The target is a WYL domain-containing protein from Candidatus Aeolococcaceae.

Target sequence, which may be a single domain of that protein: MPTHDVTRVIESAVGERQVLRVTYAALDGTTATIEVEPLAIRFNKSKHRVLWVWSRRHGHVEELLWDGIEGAVPTGENFAPRPWIEPES

Starting binder, a nanobody, with residues counted straight along the chain as shown: QVQLQESGGGSVQAGGSLKLSCAASGRTSDILLMGWFRQAPGQDREFVATIMSGGATSYADSVKGRFTISRDNAKNTGYLQMNSLKPEDTAVYYCAARDRNTGRFSSGFDYWGQGTQVTVSS

Structure prediction before any mutation:
């Protein structure tokens, strides 16, 4: 689980559409710092808590496993709302 | 410091099953990832499977549908159920673990076991 401080940053960024720089540990053990537009905090179909993001590097919607989020800081940029549909997990 | 100890390796015929265990001891309070890797002679160590503390999993394509990773967070123990084993699954299997890195950003796994041999004969 991310810390309470990280959780509050993400929840605020979803609500205020703040771009985040997220430090993320993936299931393959890699860690990366990625710039994302946080869209929603949800449970996926496998019942895992996720952060749905628009990935600025890849140009599409992706899920980040909540447990893998190790840090999040606002970049100072906001993003415009975008239509999106939660992908099949 | 965390110590990992694998068990459950051995020899089986092709088509057989084995279940590997990985017991973690020491300072185990927040193990984010547990994983299994394997190394055959003359080959690089390769990824087999991982499981995150929340239960999400990932598998190498070569083992999907045959292997199942699981973990018991209360016991700090990971498992790899290996079904439909093939001779190409023959390797030393290593357990690995990664702590949650609050405030430190690093890639990879922090702790490794000494390995357990799995041999699948045709």
């Amino acid at each position: 689980m991310p810390t309470h401080d990280v959780t509050r940053v993400i929840e605020s960024a979803v609500g205020e559409r703040q771009v985040l720089r997220v430090t993320y540990a993936a299931l393959d053990g890699t860690t990366a710092t990625i710039e994302v537009e946080p869209l929603a905090i949800r449970f996926n179909k496998s019942k895992h808590r996720v952060l749905w993001v628009w990935s600025r590097r890849h140009g599409h919607v992706e899920e980040l496993l909540w447990d893998g989020i190790e840090g999040a800081v606002p970049t100072g940029e906001n993003f415009a709302p975008r239509p999106w549909i939660e992908p099949e997990s | 410091q965390v110590q990992l100890q694998e068990s459950g390796g051995g020899s089986v015929q092709a088509g057989g099953s084995l279940k590997l265990s990985c017991a973690a001891s020491g300072r185990t309070s927040d193990i984010l990832l547990m994983g299994w890797f394997r190394q055959a002679p003359g080959q690089d160590r390769e990824f087999v499977a991982t499981i995150m503390s929340g239960g999400a999993t990932s598998y190498a394509d070569s083992v999907k549908g045959r292997f199942t990773i699981s973990r018991d967070n209360a016991k700090n123990t990971g498992y790899l159920q290996m079904n439909s084993l093939k001779p190409e699954d023959t390797a030393v299997y290593y357990c690995a673990a990664r702590d949650r890195n609050t405030g430190r950003f690093s890639s990879g796994f922090d702790y490794w076991g000494q390995g357990t041999q799995v041999t699948v004969s045709s």

Structures and outcomes alike were computed here: every verdict on binding reflects how good an interface was predicted to be, and none has been tested by experiment.

## Round 1

The mutations were Gly54 to Ile, Ala56 to Leu and Asn101 to Phe. Together they were predicted to be strongly unfavorable for binding. In the starting design, the backbone of Gly54 hydrogen-bonded to the target's Asp67, while Ala56 sat against the target's Leu27, His48 and Leu65. Asn101 made only slight contact with Glu70. The model could not place the variant reliably, so its new contacts are unknown. Three larger side chains may simply have been too much bulk. The starting design remained the running best.

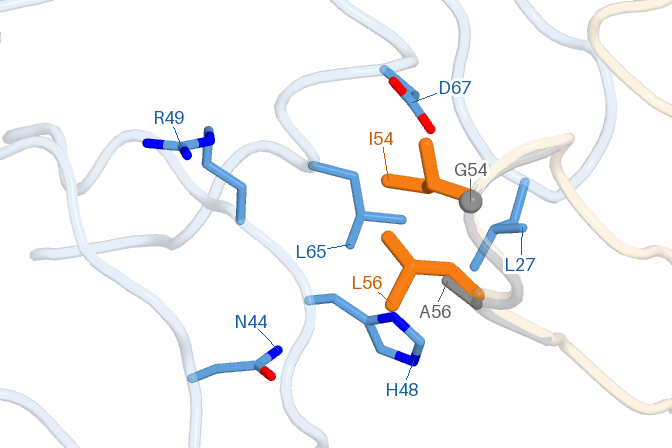
Gly54 to Ile and Ala56 to Leu near the target's Leu27, Asn44, His48, Arg49, Leu65 and Asp67, with the old side chains in gray, the new in orange and the target in blue; the variant is laid onto the earlier design's pose. Dashes in these pictures mark polar contacts in a single prediction; the text follows the consensus of the predictions, so the two can differ.

## Round 2

Re: Met52 to Leu with Ser107 to Ala on this binder, the prediction was much looser binding than the running best. Met52, in the second loop (CDR2), had lain across the target's Leu27, Leu65, Asp67 and Gly68. Ser107, in the third loop (CDR3), touched Thr30 and used its side chain to hydrogen-bond to the backbone of Thr31. No trustworthy pose came back. Ala has no hydroxyl, so that hydrogen bond could not have survived, though Leu52 may have done harm as well. The starting design stayed in place.

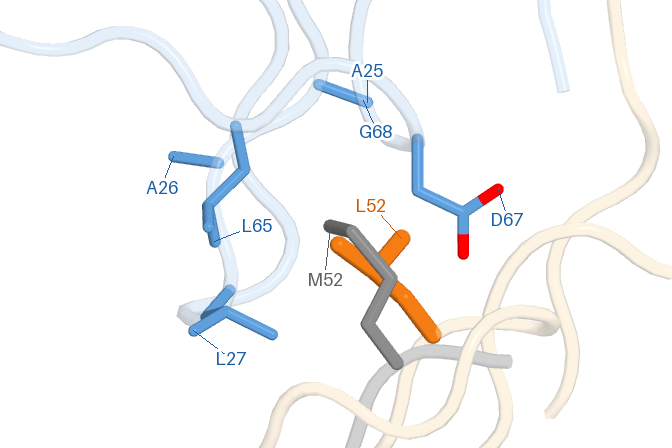
Met52 to Leu beside the target's Ala25, Ala26, Leu27, Leu65, Asp67 and Gly68.

## Round 3

It was the Met52 to Phe, Thr57 to Ala variant whose binding was assessed next, and that binding was predicted to be far weaker than the running best's. Met52 had the broad contact just described, whereas Thr57 only grazed the target's Leu27. The variant's pose was too uncertain to read. One inference is that a rigid aromatic ring fits poorly where a flexible Met had settled, but the two mutations were not separated. Neither was kept.

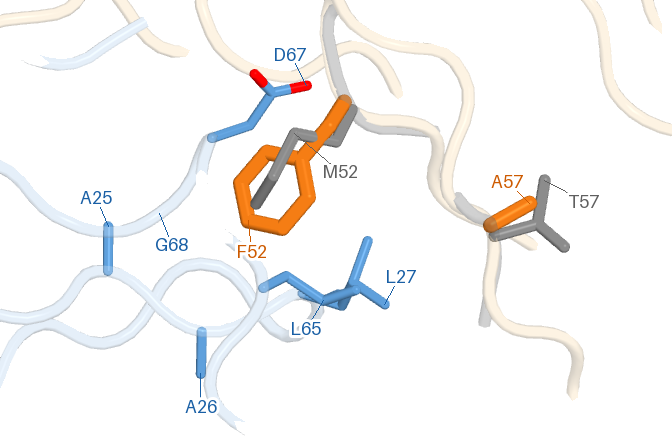
Met52 to Phe and Thr57 to Ala beside the target's Ala25, Ala26, Leu27, Leu65, Asp67 and Gly68.

## Round 4

The variant with Gly55 to Leu and Ala56 to Ile was predicted to bind the target far less avidly than the running best. These neighbors sit in CDR2. Gly55 had come only lightly near the target's His48, and Ala56 nestled against Leu27, His48 and Leu65. Again the model settled on no dependable arrangement. Both replacements are much larger than what they replaced, so crowding is a reasonable guess, with the blame undivided between them. The running best was unchanged.

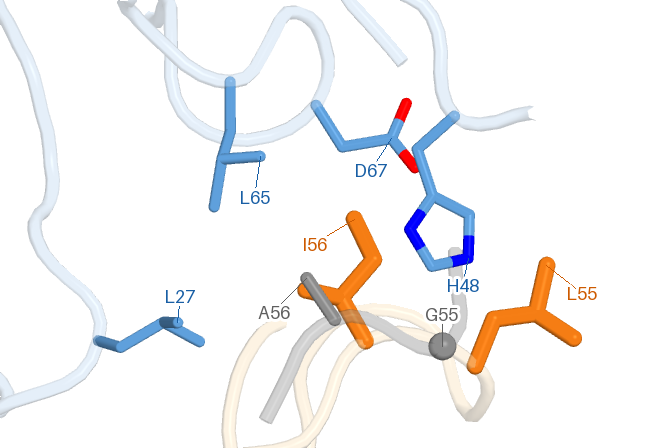
Gly55 to Leu and Ala56 to Ile near the target's Leu27, His48, Leu65 and Asp67.

## Round 5

If I had to sum up Gly54 to Met, Arg98 to Tyr and Gly108 to Asn in a word, the predicted word would be "worse", and by a wide margin. Arg98 had formed a salt bridge with the target's Glu70 and a hydrogen bond to Thr31. Gly54 and Gly108 had made backbone hydrogen bonds, to Asp67 and to the backbone of Gly29 respectively. The variant's contacts could not be resolved. Tyr carries no positive charge to offer Glu70, which may be part of the story. All three mutations were dropped.

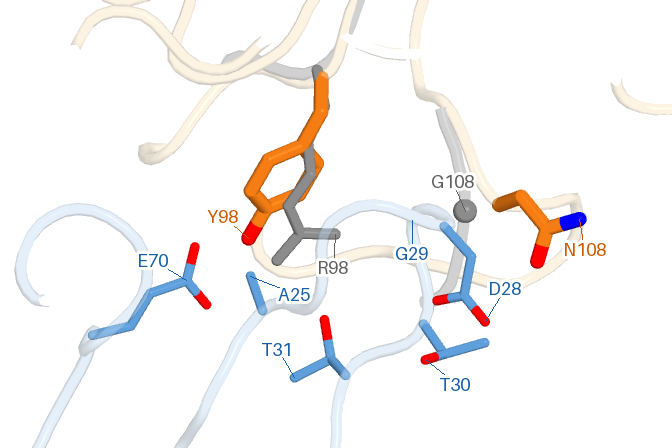
Arg98 to Tyr and Gly108 to Asn near the target's Ala25, Asp28, Gly29, Thr30, Thr31 and Glu70, with the variant laid onto the earlier design's pose.

## Round 6

Met52 to Phe came up again, this time with Ser107 to Ala, and the pair was predicted to be strongly unfavorable for binding. The starting contacts were those already met: Met52 over the target's Leu27, Leu65, Asp67 and Gly68, and Ser107 at Thr30 and Thr31. The model offered no reliable pose. Phe52 had now fallen far short with two different partners, which hints that the ring itself suits this spot badly, without proving it. The starting design carried on.

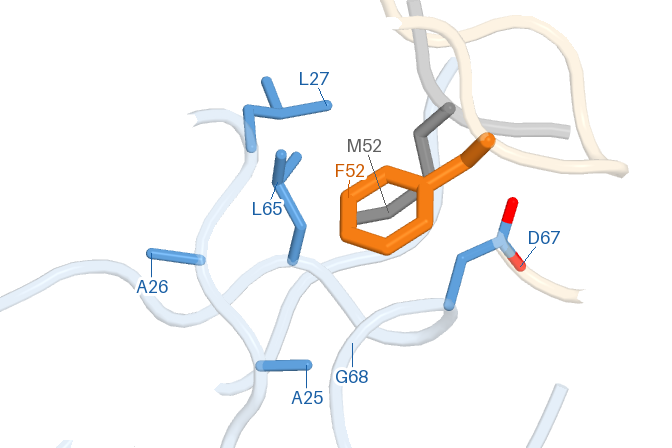
Met52 to Phe beside the target's Ala25, Ala26, Leu27, Leu65, Asp67 and Gly68.

## Round 7

Re: Leu33 to Gly with Thr50 to Asp on this binder, much looser binding was predicted. Leu33, in the first loop (CDR1), had pressed against the target's Leu27, and the side chain of Thr50 had hydrogen-bonded to that same residue's backbone. How the variant might sit was left unclear. Gly has no side chain with which to cover a greasy Leu, so lost hydrophobic contact is a likely contributor; Asp50's share is unknown. The running best kept both original residues.

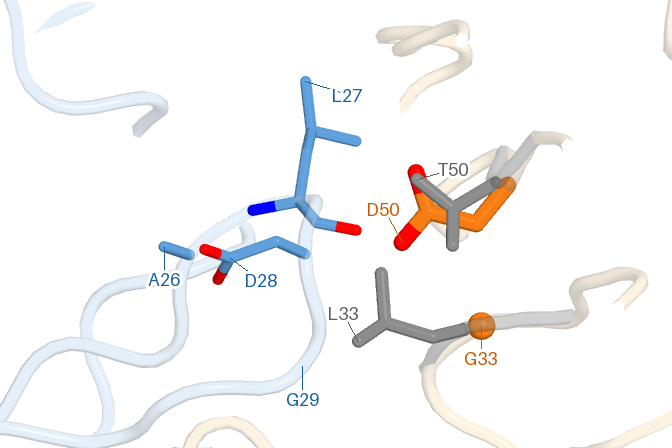
Leu33 to Gly and Thr50 to Asp near the target's Ala26, Leu27, Asp28 and Gly29, with the variant laid onto the earlier design's pose.

## Round 8

It was the Thr57 to Phe, Gly108 to Val variant whose binding was assessed here, and that binding was predicted to be weaker than the running best's. Thr57 had only skimmed the target's Leu27. Gly108 had paired backbone to backbone with the target's Gly29, an intimate contact with no side chain in the way. The new pose was not dependable. Val adds bulk at that close approach, which may have disturbed it, though Phe57 could have contributed. Neither mutation went forward.

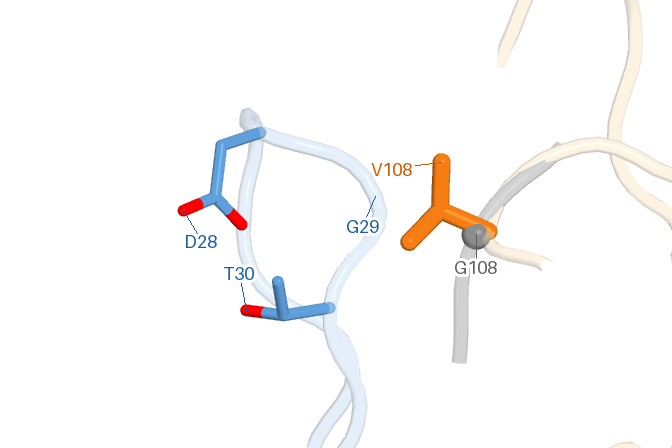
Gly108 to Val near the target's Asp28, Gly29 and Thr30.

## Round 9

The variant with Leu33 to Asn, Phe105 to His and Gly108 to Gln was predicted to bind far less avidly than the running best. Leu33 had rested on the target's Leu27, Phe105 had just reached Thr23, and Gly108 had held its backbone hydrogen bond to Gly29. The model gave no firm placement. Asn is polar and a poorer match for Leu27 than Leu was, but three mutations at once leave the cause open. The starting design still stood.

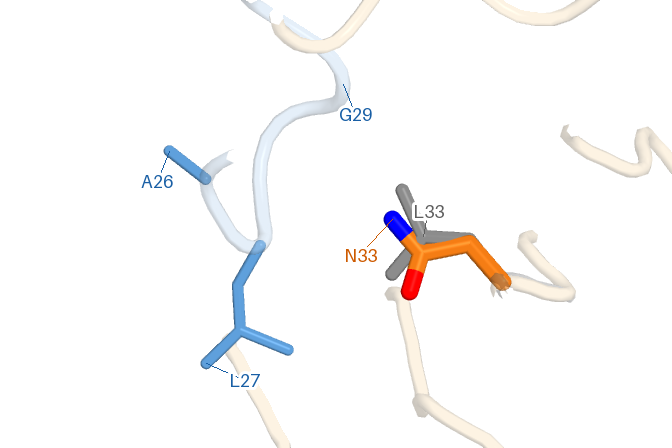
Leu33 to Asn near the target's Ala26, Leu27 and Gly29, with the variant laid onto the earlier design's pose.

## Round 10

For Gly54 to Ala with Ser58 to Ala, the one-word prediction was "better". Position 54 kept its backbone hydrogen bond to the target's Asp67, and the new methyl group also rested against that residue. Position 58 went on touching the target's Leu27, now through Ala. A small nonpolar group may have filled a little space without disturbing the hydrogen bond, though the two mutations were not tested apart. Both were carried forward in a new running best.

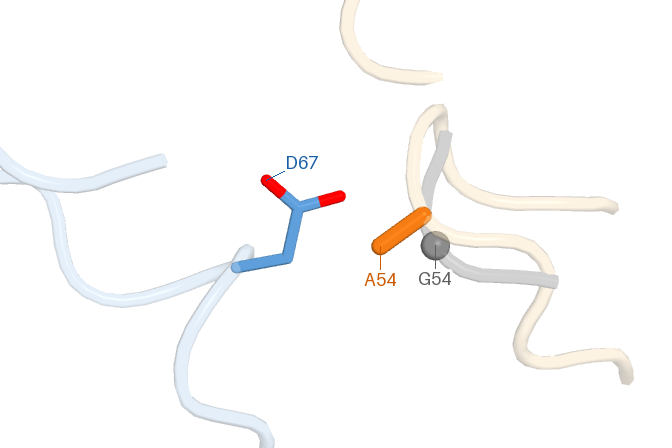
Gly54 to Ala beside the target's Asp67.

## Round 11

Phe105 to Leu with Ser107 to Lys was predicted to be about neutral for binding. Phe105 had brushed the target's Thr23, Thr31 and Thr33; Leu105 settled on Thr31 and Ala32. Ser107 gave up its contact with Thr30 and its hydrogen bond to the backbone of Thr31, and Lys107 only lightly touched Gly29 and Thr30. Meanwhile the binder's Arg98 gained contact with Gly29, including a hydrogen bond to its backbone. The gains and losses may have roughly canceled. The round 10 design was retained.

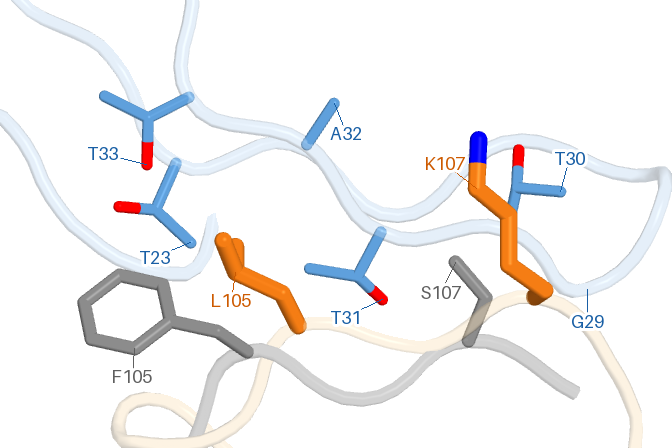
Phe105 to Leu and Ser107 to Lys near the target's Thr23, Gly29, Thr30, Thr31, Ala32 and Thr33.

## Round 12

Re: Met52 to Ile with Ala56 to Leu on this binder, the prediction was far looser binding than the running best. Met52 still covered the target's Leu27, Leu65, Asp67 and Gly68, and Ala56 still fitted against Leu27, His48 and Leu65. Once more the variant had no pose worth interpreting. Both new residues are hydrophobic, so greasiness alone evidently did not suffice; size and shape may matter more. Neither mutation was kept.

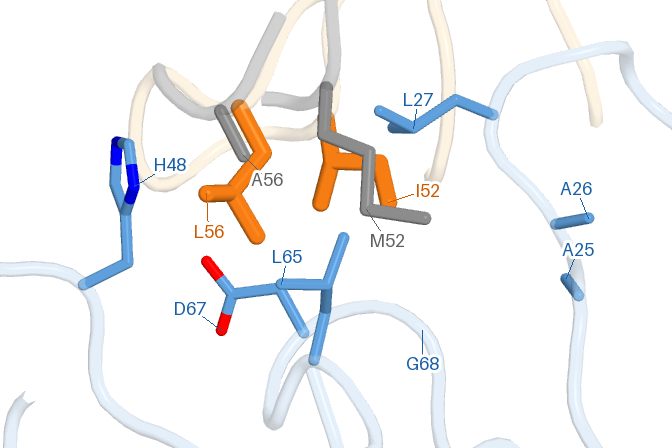
Met52 to Ile and Ala56 to Leu near the target's Ala25, Ala26, Leu27, His48, Leu65, Asp67 and Gly68.

## Round 13

It was the Gly55 to Asn, Ala56 to His variant whose binding was assessed next, and it was predicted to be far weaker than that of the running best. Gly55 had barely met the target's His48, while Ala56 had sat snugly by Leu27, His48 and Leu65. The variant's pose was unreliable. His is both larger and more polar than Ala, a doubtful replacement beside two Leu residues, though Asn55 may also have hurt. The round 10 design held.

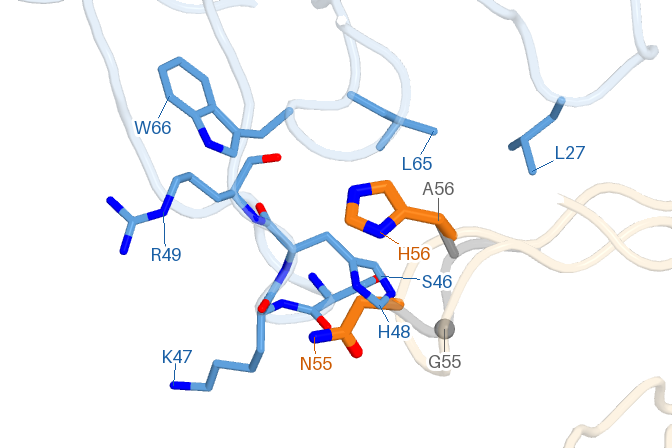
Gly55 to Asn and Ala56 to His near the target's Leu27, Ser46, Lys47, His48, Arg49, Leu65 and Trp66, with the variant laid onto the earlier design's pose.

## Round 14

The variant with Asp99 to Leu and Phe105 to Asp was predicted to bind more avidly than the running best. Residue 99 brushed the target's Glu70 before and after, while Asp105 let go of the Thr residues Phe105 had grazed. Elsewhere, the binder's Arg98 gained contact with Gly29 and its Asn101 with Glu70, but Arg100 lost its contacts with Met1 and Glu70. Removing a negative charge near negative Glu70 may have helped, though Asp105's share is unresolved. Both mutations were added to the running best.

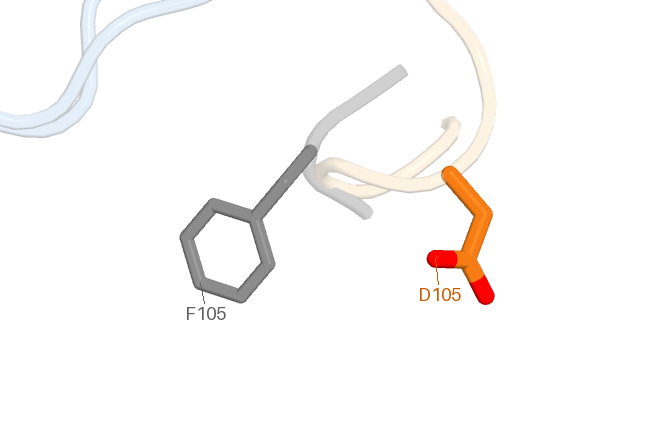
Phe105 to Asp, with the old binder laid onto the new pose; no target residue lies close enough to be drawn.

## Round 15

Ser53 to Phe, Thr57 to Arg and Arg100 to Lys came to "worse" in a word, again as a prediction. Ser53 had hydrogen-bonded to the target's Asp67 through both backbone and side chain; Phe53 only skimmed Asp67 and Met1. Arg100 had held Asp67 with a salt bridge and a hydrogen bond to its backbone, yet Lys100 merely grazed Glu70. Residue 57 hardly changed. Lys kept the positive charge but not the grip on Asp67, the likeliest loss alongside Ser53's. The round 14 design stayed.

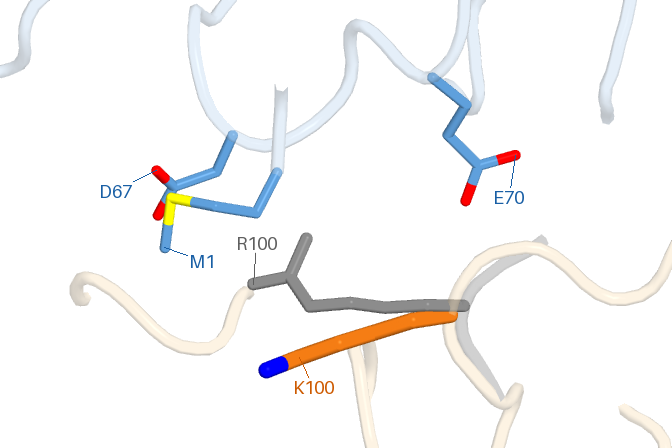
Arg100 to Lys near the target's Met1, Asp67 and Glu70.

## Round 16

Leu33 to Pro with Gly108 to Phe was predicted to be strongly unfavorable for binding. In the running best, Leu33 lay on the target's Leu27 and the backbone of Gly108 hydrogen-bonded to that of Gly29. The model could not settle the variant's position. A large ring in place of Gly probably crowds that close backbone contact, but rigid Pro33 might equally have upset CDR1. Both mutations were left behind.

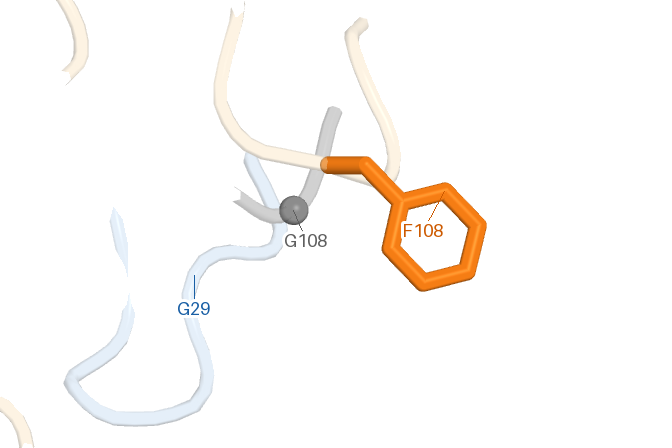
Gly108 to Phe beside the target's Gly29.

## Round 17

Re: Arg98 to Lys, Thr102 to Ser and Ser107 to Asn on this binder, tighter binding than the running best was predicted. Lys98 kept its contact with the target's Gly29 and its hydrogen bonds to that residue's backbone and to Thr31, but lost the salt bridge with Glu70. Residue 102 touched nothing on the target either way, and Asn107 gave up a faint contact with Gly29. Ala56 also lost its contact with Leu27. These contacts do not explain the gain. All three mutations joined the running best.

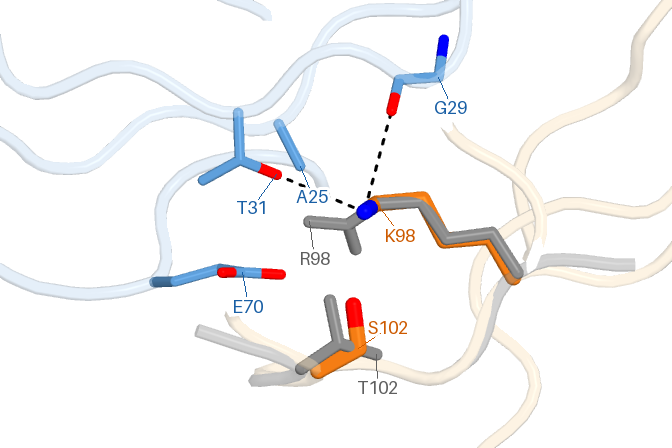
Arg98 to Lys and Thr102 to Ser near the target's Ala25, Gly29, Thr31 and Glu70.

## Round 18

It was the Ala56 to Gly, Lys98 to Arg variant whose binding was assessed here, and that binding was predicted to be far weaker than the running best's. Arg98 regained the salt bridge with the target's Glu70 but lost the hydrogen bond to Gly29's backbone. Gly56 barely reached Leu27, His48 and Leu65, where Ala56 had rested firmly on the latter two. Losing that small methyl group may have mattered, but the pair was not separated. The round 17 design remained.

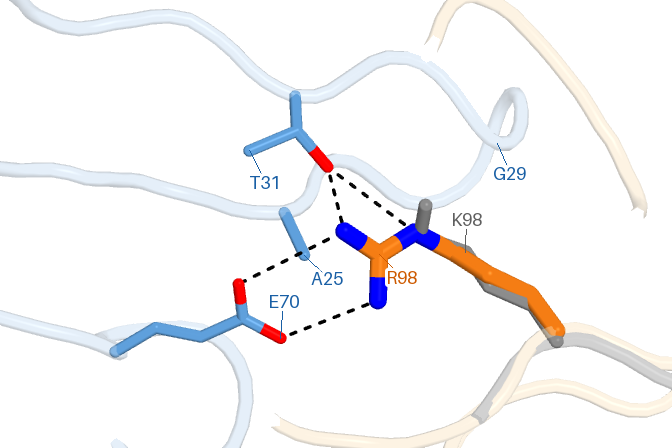
Lys98 to Arg near the target's Ala25, Gly29, Thr31 and Glu70.

## Round 19

The variant with Ser53 to Arg, Arg100 to Tyr and Asn101 to Val was predicted to bind less avidly than the running best. Arg53 kept the backbone hydrogen bond to the target's Asp67 but not the side-chain one. Tyr100 moved onto Glu70, giving up the salt bridge with Asp67, and Val101 lost its backbone hydrogen bond to Glu70. Met52 gained contact with Ala26, evidently not enough to compensate. Tyr cannot replace Arg's positive charge beside Asp67, a plausible part of the loss. The mutations were not kept.

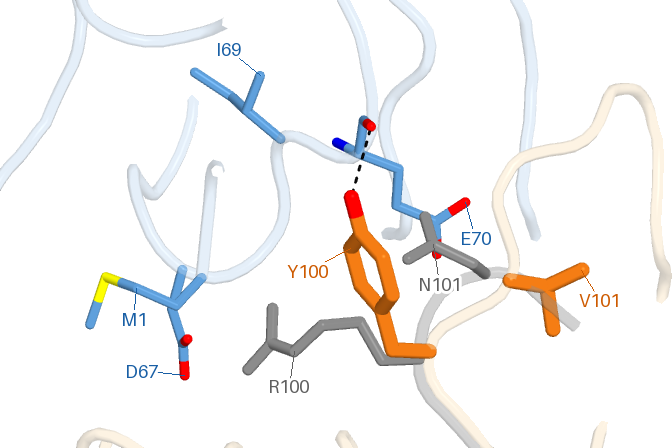
Arg100 to Tyr and Asn101 to Val near the target's Met1, Asp67, Ile69 and Glu70.

## What this target wants from a binder

The overall best was the round 17 design, predicted to be far better than the start. It carried Gly54 to Ala, Ser58 to Ala, Arg98 to Lys, Asp99 to Leu, Thr102 to Ser, Phe105 to Asp and Ser107 to Asn.

Final binder sequence: QVQLQESGGGSVQAGGSLKLSCAASGRTSDILLMGWFRQAPGQDREFVATIMSAGATAYADSVKGRFTISRDNAKNTGYLQMNSLKPEDTAVYYCAAKLRNSGRDSNGFDYWGQGTQVTVSS

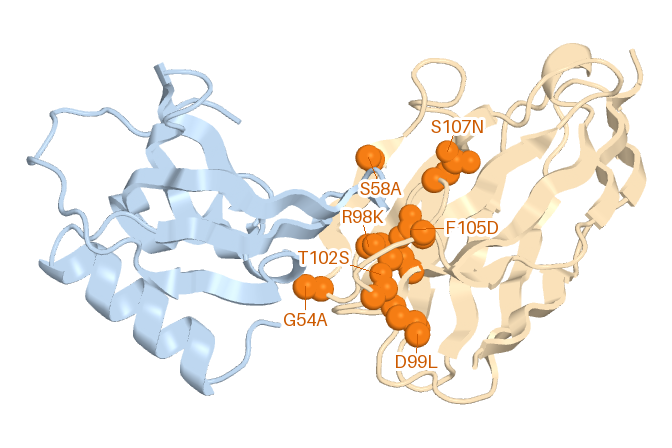
The whole final complex, target in pale blue and binder in pale orange, with the side chains that differ from the start shown as orange spheres.

Around the target's Leu27 and Leu65, the predictions favored keeping the binder's Leu33 and Met52. Gly, Asn and Pro failed at 33, and Leu, Ile and Phe at 52, always with partner mutations. Position 56 seemed to want exactly Ala: Gly, Leu, Ile and His all came with large predicted losses, though never alone.

At the target's Asp67, the predictions favored Arg at 100, small polar Ser at 53 and small Ala at 54. Neither Lys nor Tyr preserved Arg100's salt bridge, and Ile and Met at 54 appeared in poor combinations. Beside the target's Gly29, Gly108 looked best left bare, since every larger residue tried there was in a losing variant.

Near Glu70 and Thr31, Lys98 worked well in the final design, so a salt bridge to Glu70 did not appear essential. Asn101 was worth keeping for its contacts with Glu70. The edge of CDR3 was more forgiving: Leu99, Asp105 and Asn107 all appeared in improved designs, though their separate effects remain unknown.

In short, the predictions favor modest hydrophobic contacts on the Leu residues, a firm Arg on Asp67, and little added bulk where the backbones meet.